# Designing an antibody Fv against a HigB-family toxin

The target is a HigB-family toxin from Bacteroidota, part of a type II toxin-antitoxin system; the sequence here may be one domain of it. HigB toxins typically act by cutting messenger RNA.

Target sequence: MNNIVSLKTLKEHWQRSGRDDSEEQLKAWYHEAKKATWQNPNEVETQYKNASIVGDNRIVFNICGNKYRLVVKVNYKAQWIFIRFVGTHKEYDKIDVTTI

The binder is an antibody Fv. HC is its heavy-chain variable domain and LC its light-chain variable domain, and residues are numbered sequentially along each chain.

Starting design, HC and LC: VH: DVQLQESGPSLVKPSQTLSLTCSVTGDSEDGDRWSWIRKFPGNRLEYMGYVTYGGRTHYNPSLKSRISITRDTSKNQYYLDLNSVTTEDTATYYCANLIRFYWGQGTLVTVSA VL: DIVLTQSPATLSVTPGNSVSLSCRASQSIDWNLHWYQQKSHESPRLLIKAASSRMSGIPSRFSGSGSGTDFTLSINSVETEDFGMYFCQQIQNRHRTFGGGTKLEIK

The site on the target combines a strand, S52 to G55, with helical residues P41, N42, E45, Y92, D93 and K94, and with loops that include N57 and the stretch from I95 to T99. Acidic side chains stand out: E45, D56, D93 and D96. In the starting model, HC R33 forms a salt bridge with target D96, HC Y50 hydrogen-bonds to the same residue, and HC Y53 lies against D93. HC I99 and LC I91 cover the strand at V54 and G55, while LC K49 pairs with E45. Both the complexes and the binding changes described here are computed, and no experiment has yet tested them.

Each variant is compared with the parent, meaning the best design so far.

## 1. HC Y53N and LC D30A

The first variant combines the replacements Y53N in HC and D30A in LC. It is predicted to bind more weakly, so the parent stays. In the parent, HC Y53 packs against target D93, and LC D30 hydrogen-bonds to N57. The model places neither new side chain with confidence, so any replacement contacts are uncertain. A likely reason for the drop is lost side-chain reach: asparagine is smaller than tyrosine, and alanine cannot make aspartate's side-chain hydrogen bond. The two effects cannot be separated.

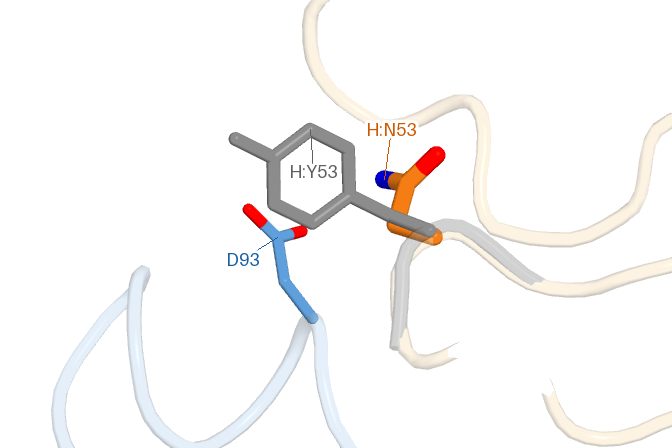
Close-up of HC Y53N near target D93, with the old side chain in gray, the new one in orange and the target residue in blue. Each close-up shows one of several predicted models, with close polar atoms joined by dashes; a bond that most other predictions lack is treated as absent in the text.

## 2. HC Y53R and LC S53G

This variant pairs Y53R in HC with S53G in LC. Computed binding goes up by a large margin, and the variant becomes the parent. The direct contacts alone would not suggest this: HC R53 makes only slight contact with target D93, and LC G53 gives up the serine's hydrogen bond to N42. Nearby, however, the backbone of LC K49 gains a hydrogen bond to N42, and HC R56 now packs on D96. Placing a positive charge near acidic D93 may contribute, but the pair does not show which replacement matters more.

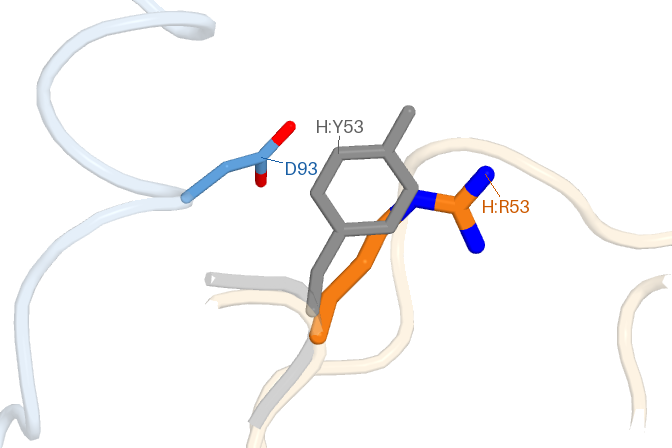
Close-up of HC Y53R beside target D93.

## 3. LC W31Y and LC N93S

Both replacements here are in LC: W31Y and N93S. The variant is predicted to bind more tightly and is carried forward as the parent. W31 packs on target Q39, N40, P41 and Y76; Y31 keeps only N40 and P41. Position 93 has no steady target contact before or after, and LC A50 loses its packing on I53. Fewer contacts therefore accompany a better prediction. Perhaps the smaller, more polar tyrosine suits this partly polar surface better than tryptophan, though N93S could also contribute.

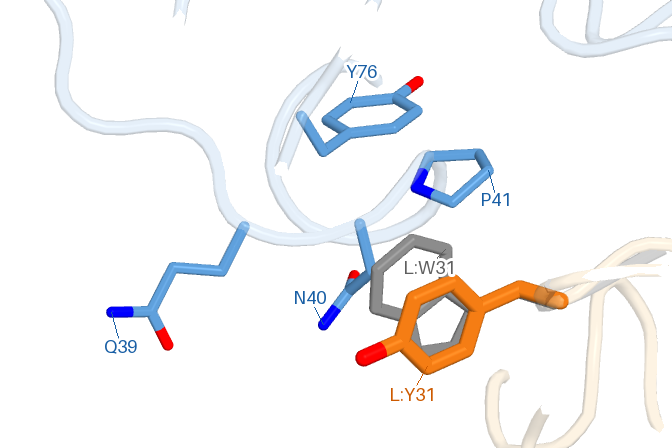
Close-up of LC W31Y with target residues Q39, N40, P41 and Y76.

## 4. HC G54D and HC I99T

In HC, G54D is combined with I99T. Predicted binding is sharply reduced, and the parent is kept. G54 forms a backbone-to-backbone hydrogen bond with target D93, which D54 loses, while I99 packs on V54, which T99 hardly touches. HC R33 regains a salt bridge with D96, but HC Y50 and T52 lose their packing on that residue. One plausible cause is charge: D54 puts a negative side chain near acidic D93. The smaller, more polar threonine may add to the loss.

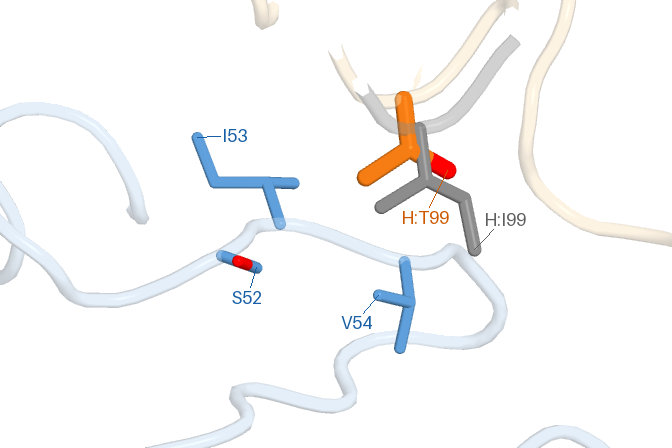
Close-up of HC I99T with target residues S52, I53 and V54.

## 5. HC Y50H and HC G54F

The next variant carries Y50H and G54F, both in HC. It is expected to hurt binding badly, so the parent remains in place. Y50 both hydrogen-bonds to and packs on target D96; H50 makes only marginal contact there. F54 packs on D93 and K94, but the backbone-to-backbone hydrogen bond that G54 made with D93 disappears. The added aromatic surface evidently does not make up for the total loss. Histidine's smaller side chain may explain the weakened contact at D96, but the share due to each replacement is unresolved.

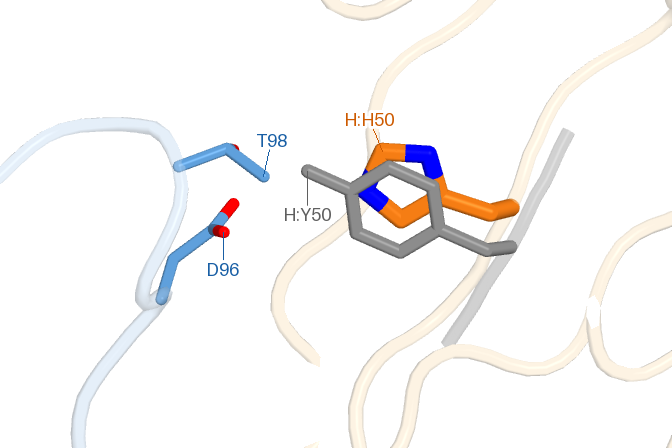
Close-up of HC Y50H with target residues D96 and T98.

## 6. HC R53N and LC A50F

Here R53N in HC is joined by A50F in LC. Computed binding goes down, and the parent is unchanged. In the parent's model, R53 packs on target D93 and forms a salt bridge with it; N53 barely reaches it. LC F50 retains the packing on P41 and the backbone hydrogen bond to N42, and adds packing on I53. The visible loss is therefore on the HC side, where neutral asparagine cannot replace arginine's charge. Even so, a cost from the bulky phenylalanine cannot be excluded.

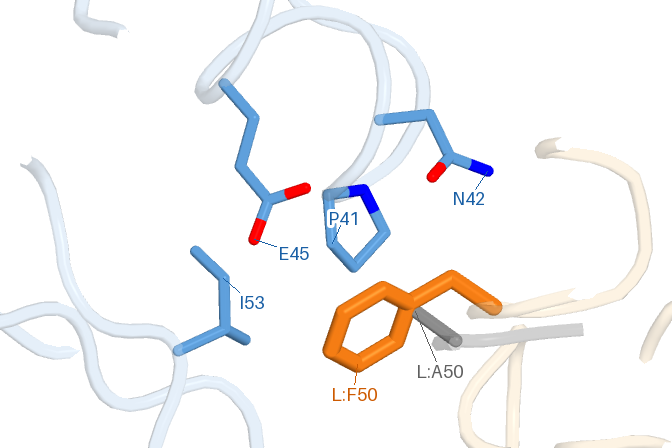
Close-up of LC A50F with target residues P41, N42, E45 and I53.

## 7. HC E29K, HC R33L and HC R100K

Three HC replacements are made together: E29K, R33L and R100K. The variant is predicted to bind more tightly and becomes the parent. E29's hydrogen bond to target N66 gives way to one from the backbone of K29 to R69. R33 loses its side-chain hydrogen bond to the backbone of V54, and L33 packs on T98 instead. K100 hydrogen-bonds to S52, where R100 had no steady contact. That new polar contact may help, but the gain belongs to the trio until the replacements are separated.

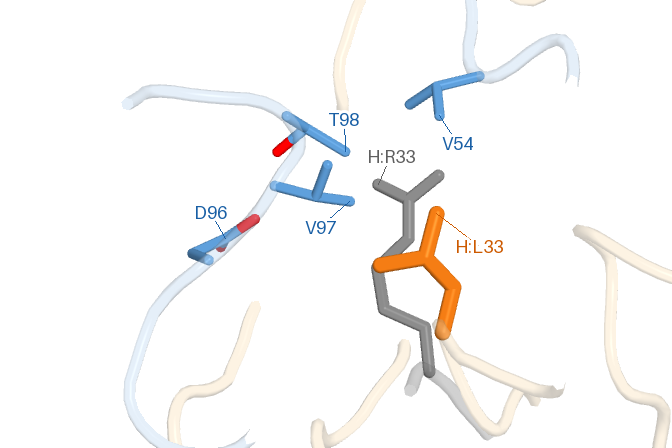
Close-up of HC R33L with target residues V54, D96, V97 and T98.

## 8. HC G31L, HC D32P and HC H58G

This variant changes HC at three positions: G31L, D32P and H58G. Predicted binding is essentially unchanged, and the parent is retained. D32 hydrogen-bonds to target Y92, whereas P32 packs on Y92 and V97. Positions 31 and 58 have no steady target contact in either model. Nonpolar packing by proline may offset the lost hydrogen bond, although small opposing effects among the three replacements would look the same.

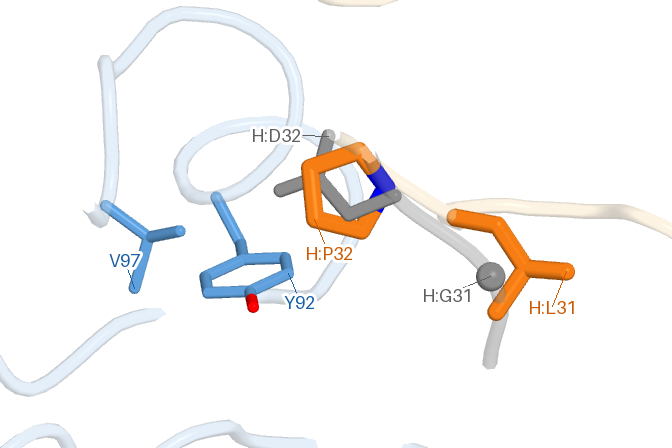
Close-up of HC D32P and HC G31L with target residues Y92 and V97.

## 9. HC Y50F, HC R56L and LC I91Y

Y50F and R56L in HC are combined with I91Y in LC. The variant is predicted to bind far more weakly, and the parent stands. F50 packs on target T98 but loses the parent tyrosine's hydrogen bonds to D96 and T98. L56 still packs on I95 and D96, without R56's hydrogen bond to the backbone of K94. LC Y91 covers I53, V54 and G55 but loses the backbone-to-backbone hydrogen bond with D56. The common thread is lost hydrogen bonding despite retained packing, a likely reason for the fall.

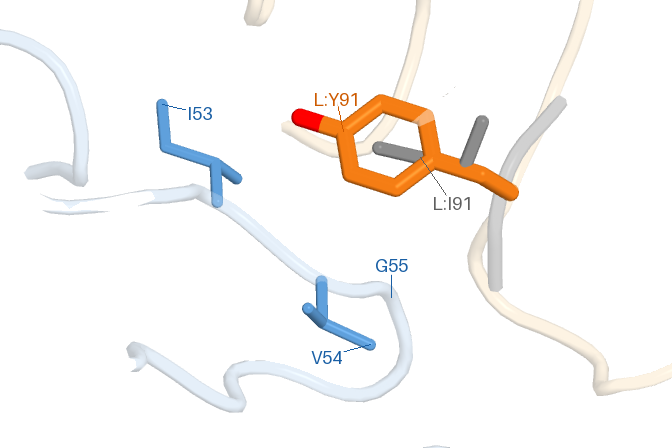
Close-up of LC I91Y with target residues I53, V54 and G55.

## 10. HC H58G and LC H95N

One histidine is replaced in each chain: H58G in HC and H95N in LC. Predicted binding stays about level, so the parent does not change. Neither position has a steady target contact before or after. The model gains a hydrogen bond from LC N32 to target N57, with no visible benefit to the prediction. The simplest inference is that both side chains are peripheral to binding.

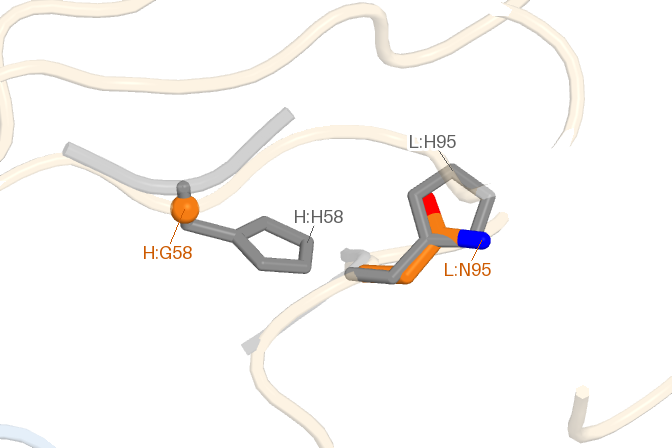
Close-up of HC H58G and LC H95N, with no target residue close enough to be drawn.

## 11. HC Y50L and LC R96Y

The pair tested now is Y50L in HC and R96Y in LC. Computed binding falls steeply, and the parent is kept. L50 has no steady target contact, so the packing on D96 and the hydrogen bonds to D96 and T98 all go. LC Y96, by contrast, preserves R96's side-chain hydrogen bond to the backbone of V54. HC H58 picks up hydrogen bonds to D96 and T98, evidently without rescuing the prediction. Leucine's lack of a polar group is a probable factor, though R96Y may also carry a cost.

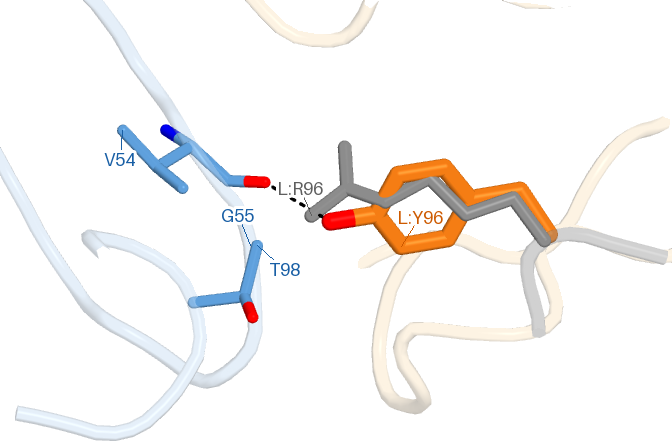
Close-up of LC R96Y with target residues V54, G55 and T98.

## 12. LC D30Q and LC G53N

Two LC replacements, D30Q and G53N, make up this variant. It is predicted to bind more weakly, and the parent holds. Q30 maintains the hydrogen bond to target N57, while N53 gains hydrogen bonds to N42 and E45. These direct contacts do not explain the decline. Close by, the backbones of LC K49 and A50 both lose hydrogen bonds to N42. Perhaps the larger asparagine disturbs that arrangement, but the evidence is indirect.

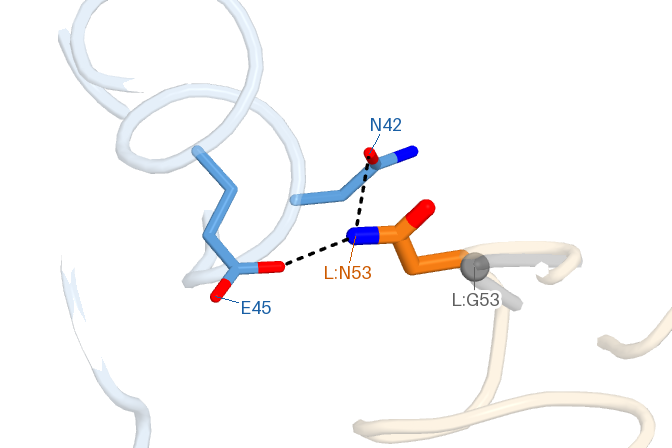
Close-up of LC G53N with target residues N42 and E45.

## 13. HC T52I, HC R56S and LC G53S

T52I and R56S in HC are tested alongside G53S in LC. Predicted binding is reduced, leaving the parent as it was. I52 still packs on target D96 and adds I95. S56, however, has no steady contact, losing R56's packing on I95 and D96 and its hydrogen bond to the backbone of K94. LC S53 hydrogen-bonds to E45, while the backbone of LC K49 loses its bond to N42. Serine's short side chain offers a reasonable explanation at HC 56, but not proof that this replacement alone is responsible.

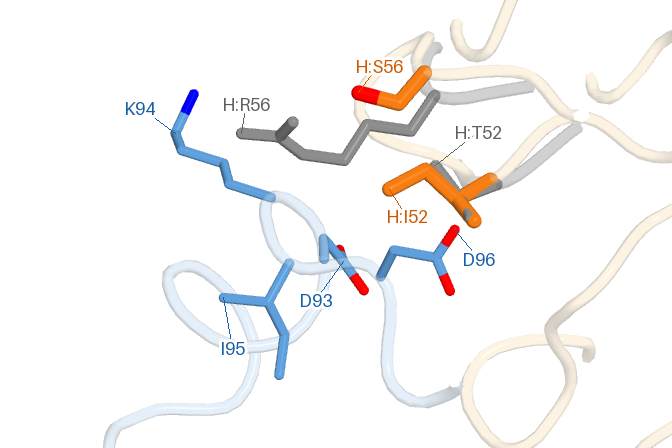
Close-up of HC T52I and HC R56S with target residues D93, K94, I95 and D96.

## 14. HC G54P and LC I91V

This variant joins G54P in HC to I91V in LC. It is expected to bind much more weakly, and the parent persists. LC V91 keeps both the packing on target G55 and the backbone-to-backbone hydrogen bond with D56. HC P54 packs on K94 and I95 but loses the backbone pairing with D93, and HC Y50 loses its contacts with D96. The disruption thus appears on the HC side, where proline's rigid ring may be a poor substitute for flexible glycine.

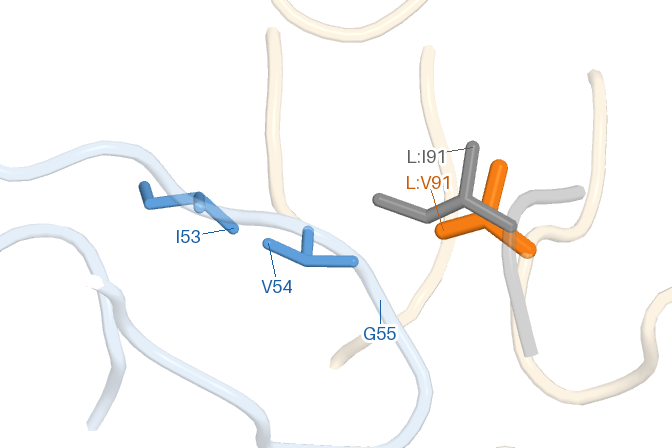
Close-up of LC I91V with target residues I53, V54 and G55.

## 15. HC K100Y and LC K49Y

A lysine is replaced by tyrosine in each chain: K100Y in HC and K49Y in LC. Predicted binding drops markedly, and the parent is not replaced. HC Y100 makes little contact with target S52, to which K100 hydrogen-bonds. LC Y49 still packs on I53 but loses the salt bridge with E45 and the backbone hydrogen bond to N42. Loss of the positive charge opposite E45 is a plausible contributor, with the HC change as a possible second one.

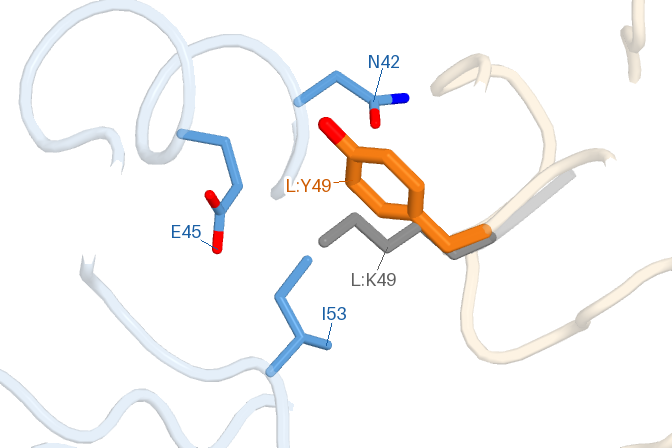
Close-up of LC K49Y with target residues N42, E45 and I53.

## The resulting design

The best design is the parent established by variant 7. Relative to the start it carries E29K, R33L, Y53R and R100K in HC, and W31Y, S53G and N93S in LC. It is predicted to bind far more tightly than the starting design.

Final design, HC and LC: VH: DVQLQESGPSLVKPSQTLSLTCSVTGDSKDGDLWSWIRKFPGNRLEYMGYVTRGGRTHYNPSLKSRISITRDTSKNQYYLDLNSVTTEDTATYYCANLIKFYWGQGTLVTVSA VL: DIVLTQSPATLSVTPGNSVSLSCRASQSIDYNLHWYQQKSHESPRLLIKAASGRMSGIPSRFSGSGSGTDFTLSINSVETEDFGMYFCQQIQSRHRTFGGGTKLEIK

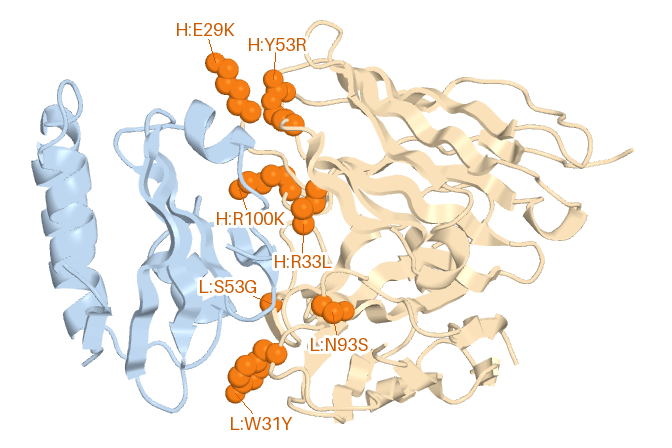
The whole final complex, with the target in pale blue, the binder in pale orange and the side chains that differ from the start as orange spheres.

## What this target wants from a binder

The predictions favor an HC that meets the target's acidic edge with both charge and hydrogen bonds. At HC 50, tyrosine combines an aromatic ring with a polar hydroxyl; histidine, phenylalanine and leucine all appear in much weaker variants, though never alone. At HC 53, arginine suits D93 better than asparagine or tyrosine in the combinations tried. HC 54 favors glycine: aspartate, phenylalanine and proline each lose its backbone pairing with D93. HC 56 appears to want arginine's reach and polarity, since leucine and serine both lose contacts there.

Against the strand, HC I99 supplies nonpolar packing on V54, and threonine looks like a poor substitute. LC I91 combines packing with a backbone hydrogen bond. Tyrosine loses that bond, while valine keeps it, so valine's own effect remains open.

On the LC side, lysine at 49 suits E45, and tyrosine at 31 accompanies a predicted gain over tryptophan. Glycine at LC 53 goes with a backbone hydrogen bond from K49 to N42 that is absent from the models with serine or asparagine there. Aspartate at LC 30 is the safer choice, though neither alternative was isolated. HC 58 tolerates glycine in two combinations with little predicted change, so it is a less promising place to seek gains.

The main things to avoid are trading hydrogen bonds for packing alone, adding side chains at HC 54, and removing positive charge opposite E45 or D93. More contacts do not guarantee a better prediction, and replacements tested together still need to be separated.